Engineer: We have a nanobody modelled against a DUF1033 domain-containing protein from Granulicatella balaenopterae, and residues are numbered sequentially along each chain.
Target sequence: MFQVKVMRGYSEPWWFFEDWQEDVINSQSYQGLATAKIAFNQLKEEYKVQFDHMKAKNNYCIAFWNDNDIEFCEECDDDVQIFTGILIVDQNNQLVIEKEVGEKSVKES
Starting nanobody: EVQLVESGGGLVQAGESLRLSCAASGSGFSIYMMGWYRQPPGKQREGVAAITSGGRTSYAESVKGRFAISKANAKNTVYLQMNSLRPEDTAVYYCKVMSPLRNYWGQGTQVTVSS

This is the structural model for those sequences.
């Protein structure tokens, strides 16, 4: 069981703050990883057209944003950039990563 | 451009504490996130802790409960309180400051934990 999630918030989707699921605005479930990848890639291509900028953490965790998508953040006491993120997670809400040789599961960038 | 000033590293015994600080300064930048990364001897750089401008925090599993990240209000300053230090925490620690289009890295500060 895999889920393709769309997130919207004040940071990229790969930080996994304790309350990260509050940023999820859409989630679709798939029985197999292959079907989840197809759905993810379709969404990725749609968003590449829709957004000014794209930054990927890995194959299945990507952030998108428009320069003018700015919102006042009460907690920040400032205007902040809105990011839209897409990702695939497994049934334990763990990020799906296509492994390369020697890859570690630690937070980066 | 953004300038980063890191401090607080050093040599300590296992079980002791250190506090790192990093201050970001400059004009024309918007920071949404600050954090700490470390590079242990002979290994790749890895994330340690991050904090958003709104105060949300994220930690690597290996440091949860021992390290605490925080920020000061006025100066784009981030702190890393490192408690219960272990020899495996030995690394060069780097401050990272993030804006939407560009990230900035500190020059690094050495932390050495002897047993």
């Amino acid at each position: 069981m895999f889920q393709v999630k769309v997130m919207r918030g004040y940071s990229e989707p790969w930080w996994f703050f304790e309350d990260w699921q509050e940023d999820v605005i859409n989630s679709q479930s798939y029985q197999g990883l292959a079907t989840a990848k197809i759905a993810f890639n379709q969404l990725k291509e749609e968003y590449k057209v829709q957004f000014d900028h794209m930054k990927a953490k890995n194959n299945y965790c990507i952030a998108f944003w428009n320069d003018n998508d700015i919102e006042f953040c009460e907690e920040c006491d400032d205007d902040v950039q809105i990011f839209t993120g897409i990702l695939i997670v497994d049934q334990n809400n763990q990020l799906v990563i296509e492994k390369e040789v020697g890859e570690k599961s630690v937070k980066e960038s | 451009e953004v300038q980063l000033v890191e401090s607080g590293g050093g040599l300590v015994q296992a079980g002791e504490s250190l506090r790192l600080s990093c201050a970001a300064s400059g004009s024309g930048f918007s920071i949404y996130m600050m954090g700490w990364y470390r590079q242990p001897p002979g290994k790749q750089r890895e994330g340690v802790a991050a904090i958003t401008s709104g105060g949300r925090t994220s930690y690597a599993e290996s440091v949860k409960g021992r390290f605490a990240i925080s920020k000061a209000n006025a100066k784009n300053t981030v702190y890393l309180q490192m408690n219960s230090l272990r020899p495996e925490d030995t690394a060069v620690y780097y401050c990272k400051v993030m804006s939407p289009l560009r990230n900035y890295w500190g020059q690094g500060t050495q932390v050495t934990v002897s047993s």
How does the starting design sit?

Analyst: All three CDR loops touch the target. Met33 and Ala50 pack on the target's Trp15, and Met33 also reaches its Phe17. Arg56 lies over Phe17 and forms salt bridges with the target's Asp19 and Asp23, while Ser58 hydrogen-bonds to the backbone of Trp15. In CDR3, Met98 meets Trp15, Pro100 packs on Trp65 and Gln81, and Leu101 packs on His53 and Trp65. Tyr32 adds contacts with Ser11, Glu12 and Phe83. All of this, structures and outcomes alike, is computed; no assay stands behind it.

Engineer: The first design combines Met33 to Leu with Ala50 to Leu. What is at stake?

Analyst: Both old residues pack on the target's Trp15, and Met33 on Phe17 too. The modelled interface deteriorates, so the starting design remains the working design. Neither new leucine is placed with confidence. Perhaps the added bulk at 50 crowds the aromatic patch, but the pair can't be separated.

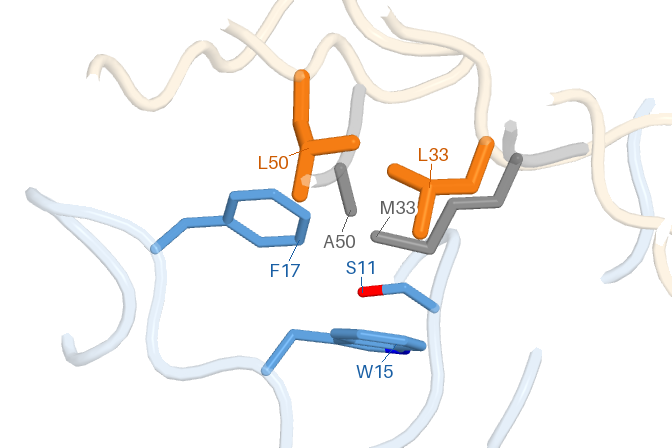
Met33 to Leu and Ala50 to Leu, old side chains gray and new ones orange, near the target's Ser11, Trp15 and Phe17 in blue. These views use one predicted model apiece and draw its polar contacts as dashes; only those that persist from model to model count as bonds in the text.

Engineer: Next, Met33 to Pro together with Pro100 to Gly?

Analyst: Met33 covers the target's Trp15 and Phe17; Pro100 packs on its Trp65 and Gln81. With both replaced, the modelled interface deteriorates, and the design is dropped. The model can't settle either residue against the target. Both mutations remove side-chain bulk, a plausible cause, though the blame can't be divided.

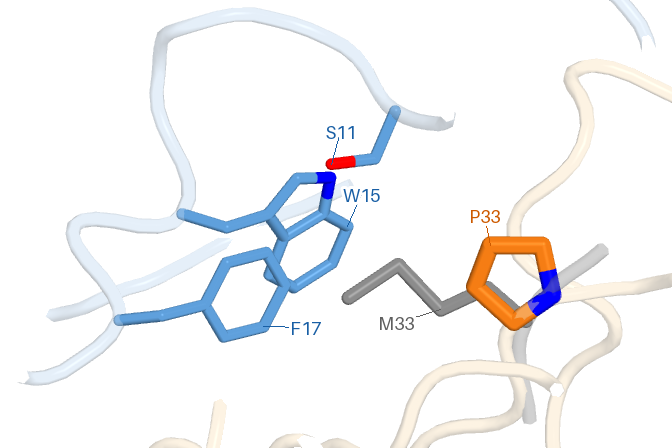
Met33 to Pro, laid onto the earlier design's pose, near the target's Ser11, Trp15 and Phe17.

Engineer: What about Met33 to Val by itself?

Analyst: The same contacts with Trp15 and Phe17 are in play. Again the modelled interface deteriorates, this time from a single mutation, and the working design is unchanged. Val33 has no reliable position. It is hydrophobic but shorter than methionine, so it probably fills less of the space beside the two aromatics.

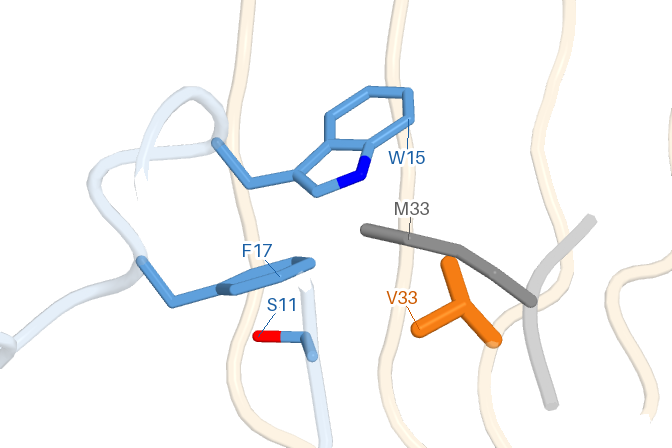
Met33 to Val, near the target's Ser11, Trp15 and Phe17.

Engineer: Now Ser58 to Phe with Pro100 to Asp.

Analyst: Ser58 hydrogen-bonds to the backbone of the target's Trp15 and packs on Phe17, while Pro100 lies on Trp65 and Gln81. The pair makes the modelled interface deteriorate, and we keep what we had. Neither replacement is placed reliably. Phenylalanine cannot make serine's side-chain hydrogen bond, and aspartate brings charge to a partly aromatic surface; either could contribute.

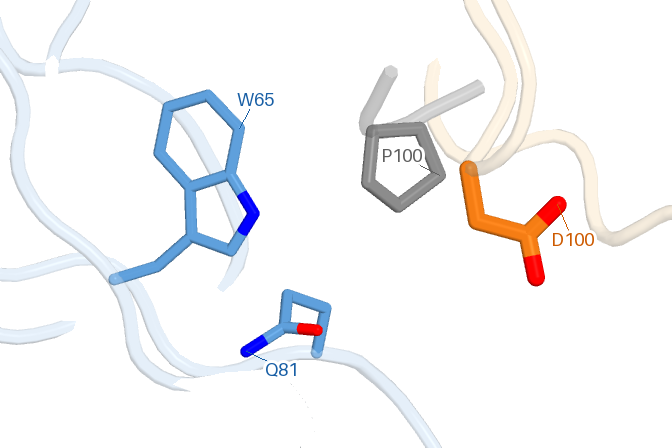
Pro100 to Asp, laid onto the earlier design's pose, near the target's Trp65 and Gln81.

Engineer: Met34 to Val plus Thr52 to Ser?

Analyst: Met34 has no steady contact with the target; Thr52 packs on its Phe17. Here the modelled interface improves, and this becomes the working design. The contacts don't explain why: Ser52 only grazes the target's Ser11 and Phe17, Tyr37 loses its hydrogen bond to the backbone of Ser109, and Leu101 loses its packing on His53. Nor can the gain be assigned to one mutation.

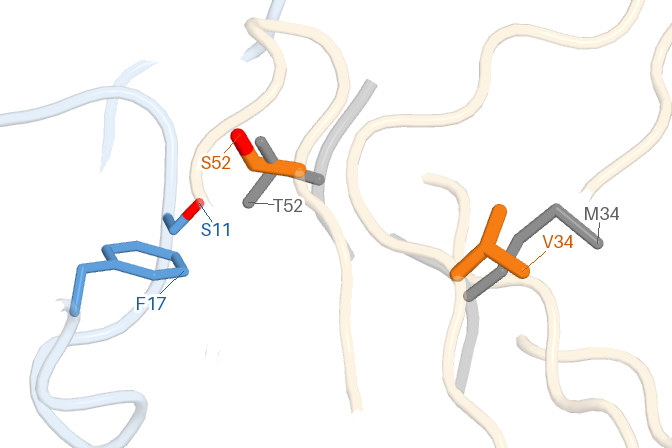
Thr52 to Ser and Met34 to Val, near the target's Ser11 and Phe17.

Engineer: On that new background, Pro100 to Gly alone?

Analyst: In this model Pro100 makes only faint contact with the target's Gln81. Even so, the modelled interface deteriorates sharply, and the mutation is not kept. Gly100 has no dependable placement. Glycine lacks a side chain and is more flexible than proline, so the loop may be less well held.

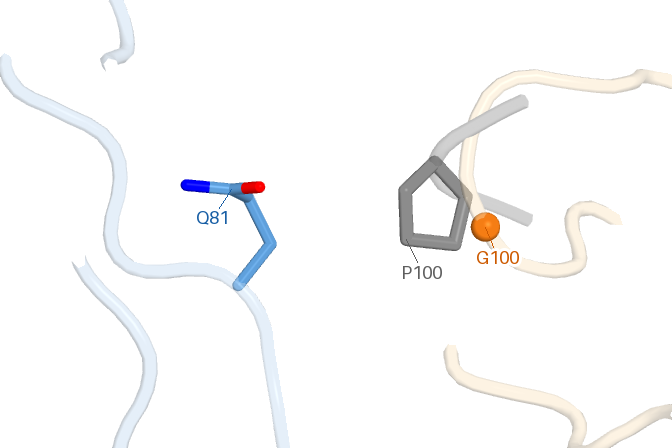
Pro100 to Gly, laid onto the earlier design's pose, near the target's Gln81.

Engineer: Then Met33 to Arg, which puts a positive charge in the middle of the site.

Analyst: Met33 is still packed on the target's Trp15 and Phe17. The result is a large loss: the modelled interface deteriorates far more than a tie could hide, and the working design stands. Arg33 finds no convincing position. A long charged side chain is probably a poor replacement for methionine against those hydrophobic rings.

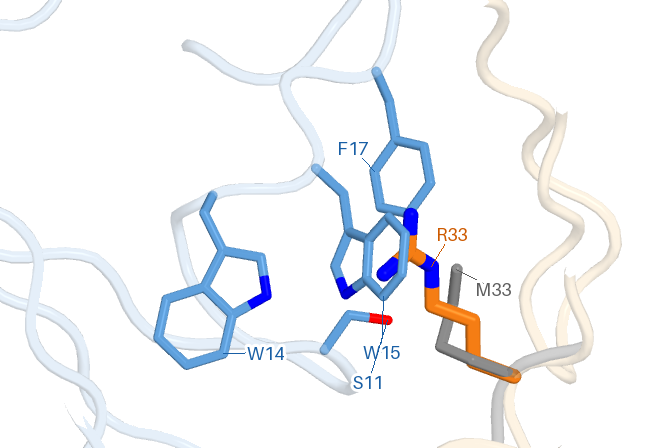
Met33 to Arg, laid onto the earlier design's pose, near the target's Ser11, Trp14, Trp15 and Phe17.

Engineer: Arg56 to Gln keeps a polar side chain but drops the charge. What does Arg56 do now?

Analyst: It packs on the target's Phe17, hydrogen-bonds to the backbone of Asp19, and forms salt bridges with Asp19 and Asp23. With glutamine, the modelled interface deteriorates severely, so arginine stays. Gln56 is not confidently placed. Being neutral, it cannot pair with the two acidic residues, which likely accounts for much of the loss.

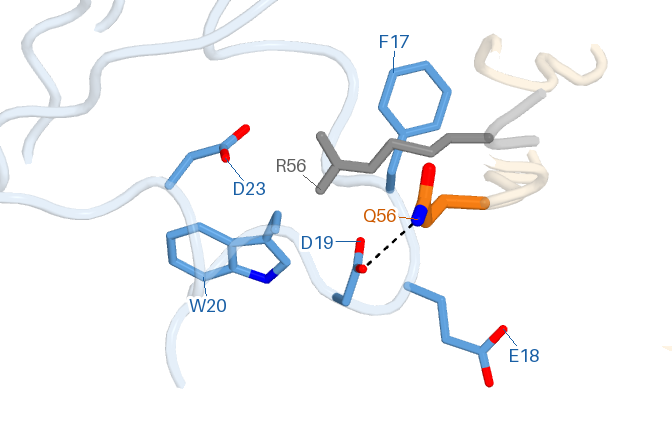
Arg56 to Gln, near the target's Phe17, Glu18, Asp19, Trp20 and Asp23.

Engineer: Ile31 to Thr, in CDR1?

Analyst: Ile31 has no steady contact with the target. The modelled interface improves with threonine, which is carried forward. Thr31 packs on the target's Asp78 and Val80. Nearby, Ser30 now packs on Cys76 and hydrogen-bonds to its backbone, and Asn73 hydrogen-bonds to the backbone of Glu75. Tyr32 gives up its contacts with Glu12 and Phe83. Threonine's smaller, more polar side chain may suit this mixed surface better.

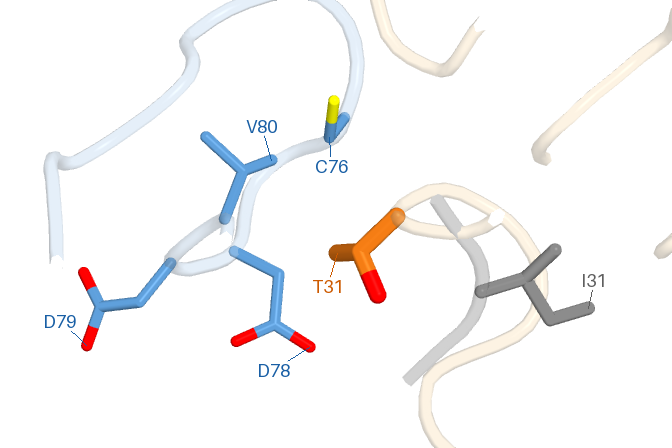
Ile31 to Thr, near the target's Cys76, Asp78, Asp79 and Val80.

Engineer: Gly54 to Ile adds a side chain where there was none.

Analyst: Gly54 merely skims the target's Tyr10 and Glu75. The modelled interface improves again, and Ile54 joins the working design. It packs on Tyr10, while Thr31 gains packing on Cys76. The likely reason is simple: a hydrophobic side chain now covers part of an aromatic residue that glycine left mostly open.

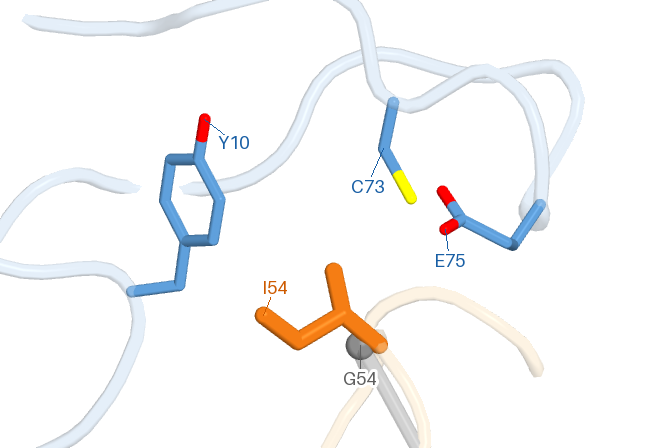
Gly54 to Ile, near the target's Tyr10, Cys73 and Glu75.

Engineer: And its neighbor, Ser53 to Pro?

Analyst: Ser53 brushes several target residues, Tyr10, Cys73, Glu75, Cys76 and Val80, without settling on any. With proline, the modelled interface improves, and the mutation is kept. Pro53 packs on Val80, and Met33 adds packing on Ser11. Proline's nonpolar ring probably suits valine better than serine's hydroxyl does.

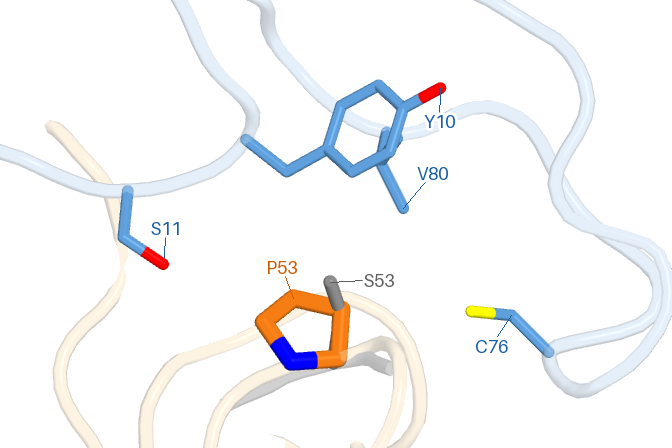
Ser53 to Pro, near the target's Tyr10, Ser11, Cys76 and Val80.

Engineer: With the CDR2 tip changed, is Pro100 to Gly worth another look?

Analyst: Pro100 is more engaged now: its backbone hydrogen-bonds to the target's Lys55, and its ring packs on Trp65, Gln81 and Phe83. The modelled interface deteriorates, and proline remains. Gly100 makes a backbone hydrogen bond to Glu12 instead, but the packing is gone, as expected for a residue with no side chain.

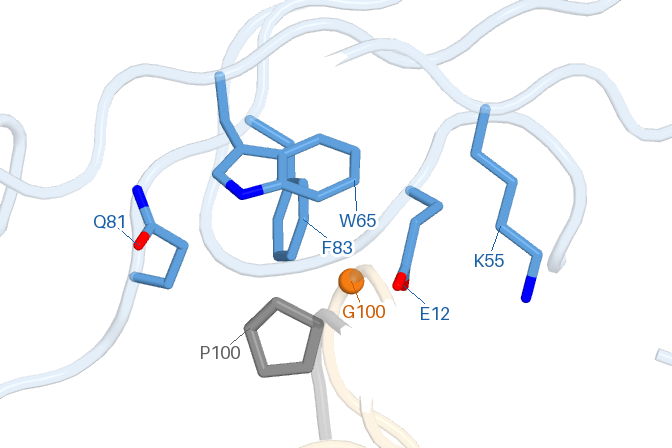
Pro100 to Gly, near the target's Glu12, Lys55, Trp65, Gln81 and Phe83.

Engineer: Ile54 to Leu is a subtle swap of similar size.

Analyst: Ile54 packs on the target's Tyr10. The modelled interface holds about level, so isoleucine stays in the working design. Leu54 keeps Tyr10 and adds Cys73, while Thr31 picks up Asp79. Both side chains are hydrophobic and equal in size, which may be why the prediction hardly distinguishes them.

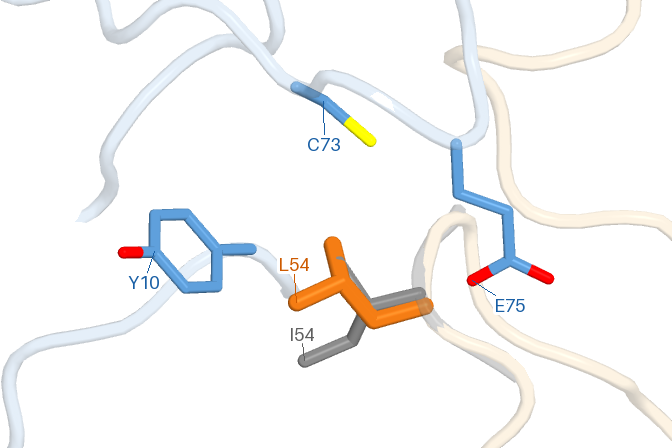
Ile54 to Leu, near the target's Tyr10, Cys73 and Glu75.

Engineer: Met33 to Ala, then, to test a small side chain?

Analyst: Met33 now packs on the target's Ser11, Trp15 and Phe17. Alanine makes the modelled interface deteriorate drastically, and it is rejected. Ala33 retains only Trp15. Ala50 gains packing on Phe17, and Thr57 gains hydrogen bonds to Glu18, yet these don't compensate. Lost hydrophobic bulk is the probable cause.

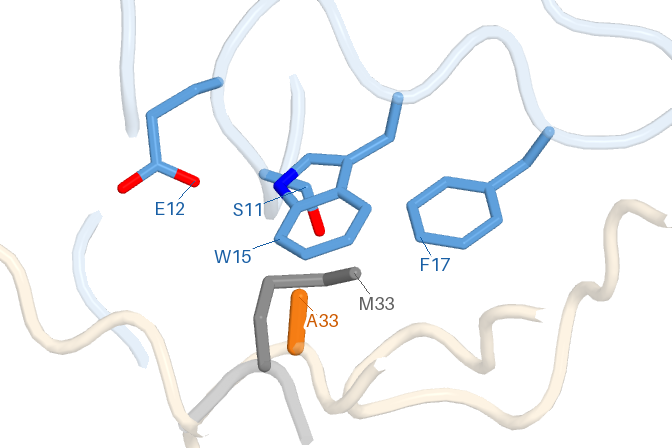
Met33 to Ala, near the target's Ser11, Glu12, Trp15 and Phe17.

Engineer: The same Met33 to Ala, joined by Pro100 to Ala?

Analyst: That touches both the Ser11, Trp15 and Phe17 contacts and Pro100's hold on Lys55, Trp65, Gln81 and Phe83. The modelled interface deteriorates heavily, leaving the working design in place. Ala33 keeps only Trp15; Ala100 shifts to Glu12, Lys55 and Trp65. Pro53 loses Val80, and Arg56 its salt bridge with Asp19. Since Met33 to Ala alone is already very costly, the share due to position 100 is unclear.

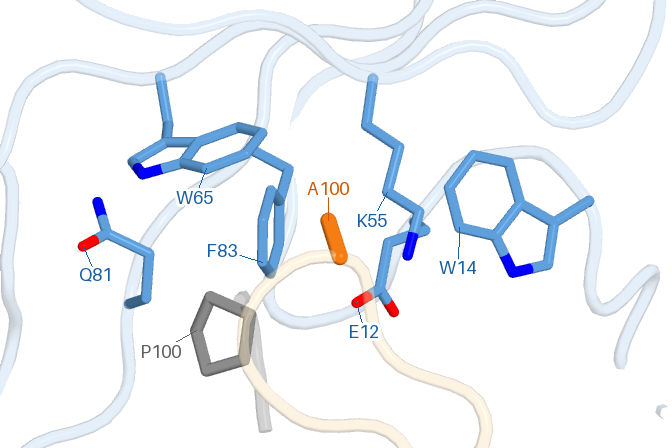
Pro100 to Ala, near the target's Glu12, Trp14, Lys55, Trp65, Gln81 and Phe83.

Engineer: Phe29 to Ile with Met98 to Glu?

Analyst: Phe29 has no steady target contact, and Met98 packs on the target's Trp15. The modelled interface stays essentially level, so neither mutation is adopted. Ile29 still touches nothing steadily, and Glu98 still packs on Trp15, which may explain the small effect. One change could also be masking the other.

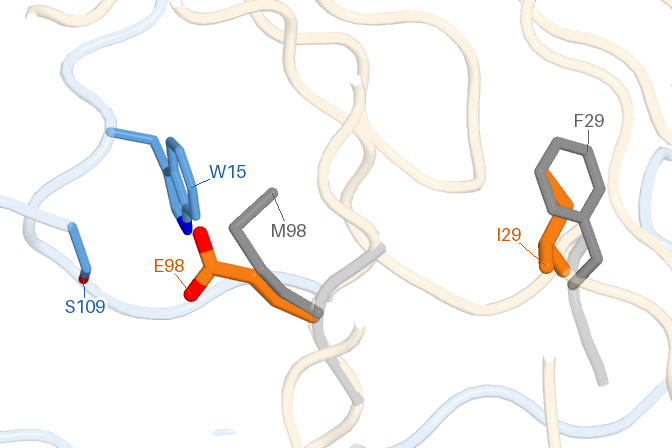
Met98 to Glu and Phe29 to Ile, near the target's Trp15 and Ser109.

Engineer: Ser58 to Asp, on its own?

Analyst: Ser58 hydrogen-bonds to the backbone of the target's Trp15 and packs on Phe17. The modelled interface deteriorates, and serine is retained. Asp58 still packs on Phe17 but lacks the hydrogen bond, and Met33 loses Ser11. The missing hydrogen bond is the likeliest reason.

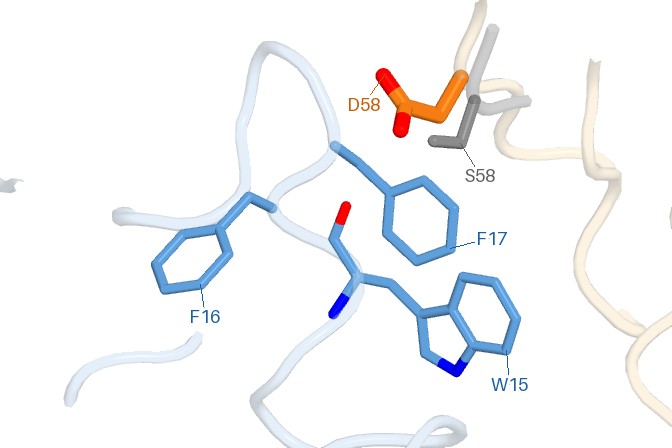
Ser58 to Asp, near the target's Trp15, Phe16 and Phe17.

Engineer: Arg56 to Leu, trading charge for a hydrophobic side chain?

Analyst: Arg56 still packs on Phe17, hydrogen-bonds to the backbone of Asp19, and bridges to Asp19 and Asp23. The modelled interface deteriorates by a wide margin, and arginine stays. Leu56 keeps Phe17 but none of the polar contacts, and Pro53 loses Val80. Packing alone apparently can't replace the charge pairing.

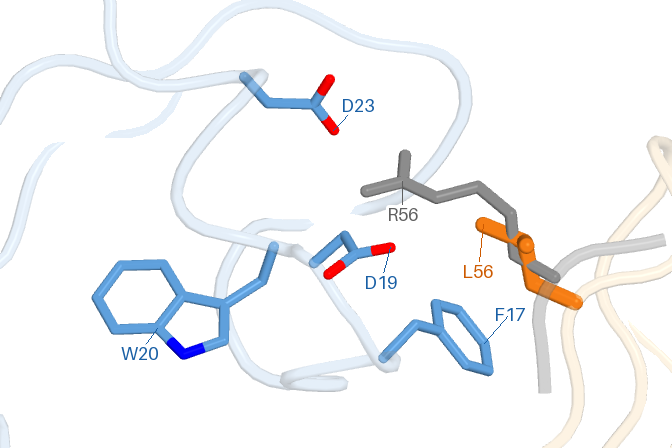
Arg56 to Leu, near the target's Phe17, Asp19, Trp20 and Asp23.

Engineer: Which design finishes as the overall best?

Analyst: The one carrying Thr31, Val34, Ser52, Pro53 and Ile54. Its modelled interface improves greatly on the starting design.
Final sequence: EVQLVESGGGLVQAGESLRLSCAASGSGFSTYMVGWYRQPPGKQREGVAAISPIGRTSYAESVKGRFAISKANAKNTVYLQMNSLRPEDTAVYYCKVMSPLRNYWGQGTQVTVSS

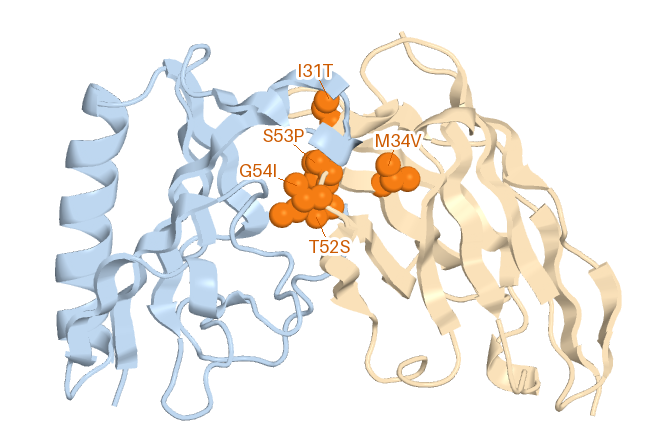
The whole final complex, target pale blue and binder pale orange, with side chains that differ from the start as orange spheres.

Engineer: So what does this target want from a binder?

Analyst: The predictions favor a methionine at 33, long and uncharged, against the target's Trp15 and Phe17. Valine, arginine and alanine each fail there alone; leucine and proline fail only in pairs, so their verdict is less certain. Position 56 needs arginine's positive charge for Asp19 and Asp23, since neither glutamine nor leucine substitutes.

At 100, keep proline beside Trp65, Gln81 and Phe83. Glycine alone loses twice, while aspartate and alanine were seen only in combinations. At 58, a small serine that can hydrogen-bond to Trp15's backbone is favored over aspartate, and phenylalanine looks doubtful.

Around the edge, threonine at 31 suits the Asp78 and Val80 surface, proline at 53 suits Val80, and isoleucine or leucine at 54 covers Tyr10. Val34 and Ser52 help as a pair, for reasons the contacts leave open. Position 98 may tolerate change, but that evidence comes from a double mutation. Above all, avoid shrinking or charging position 33, and avoid neutralizing position 56.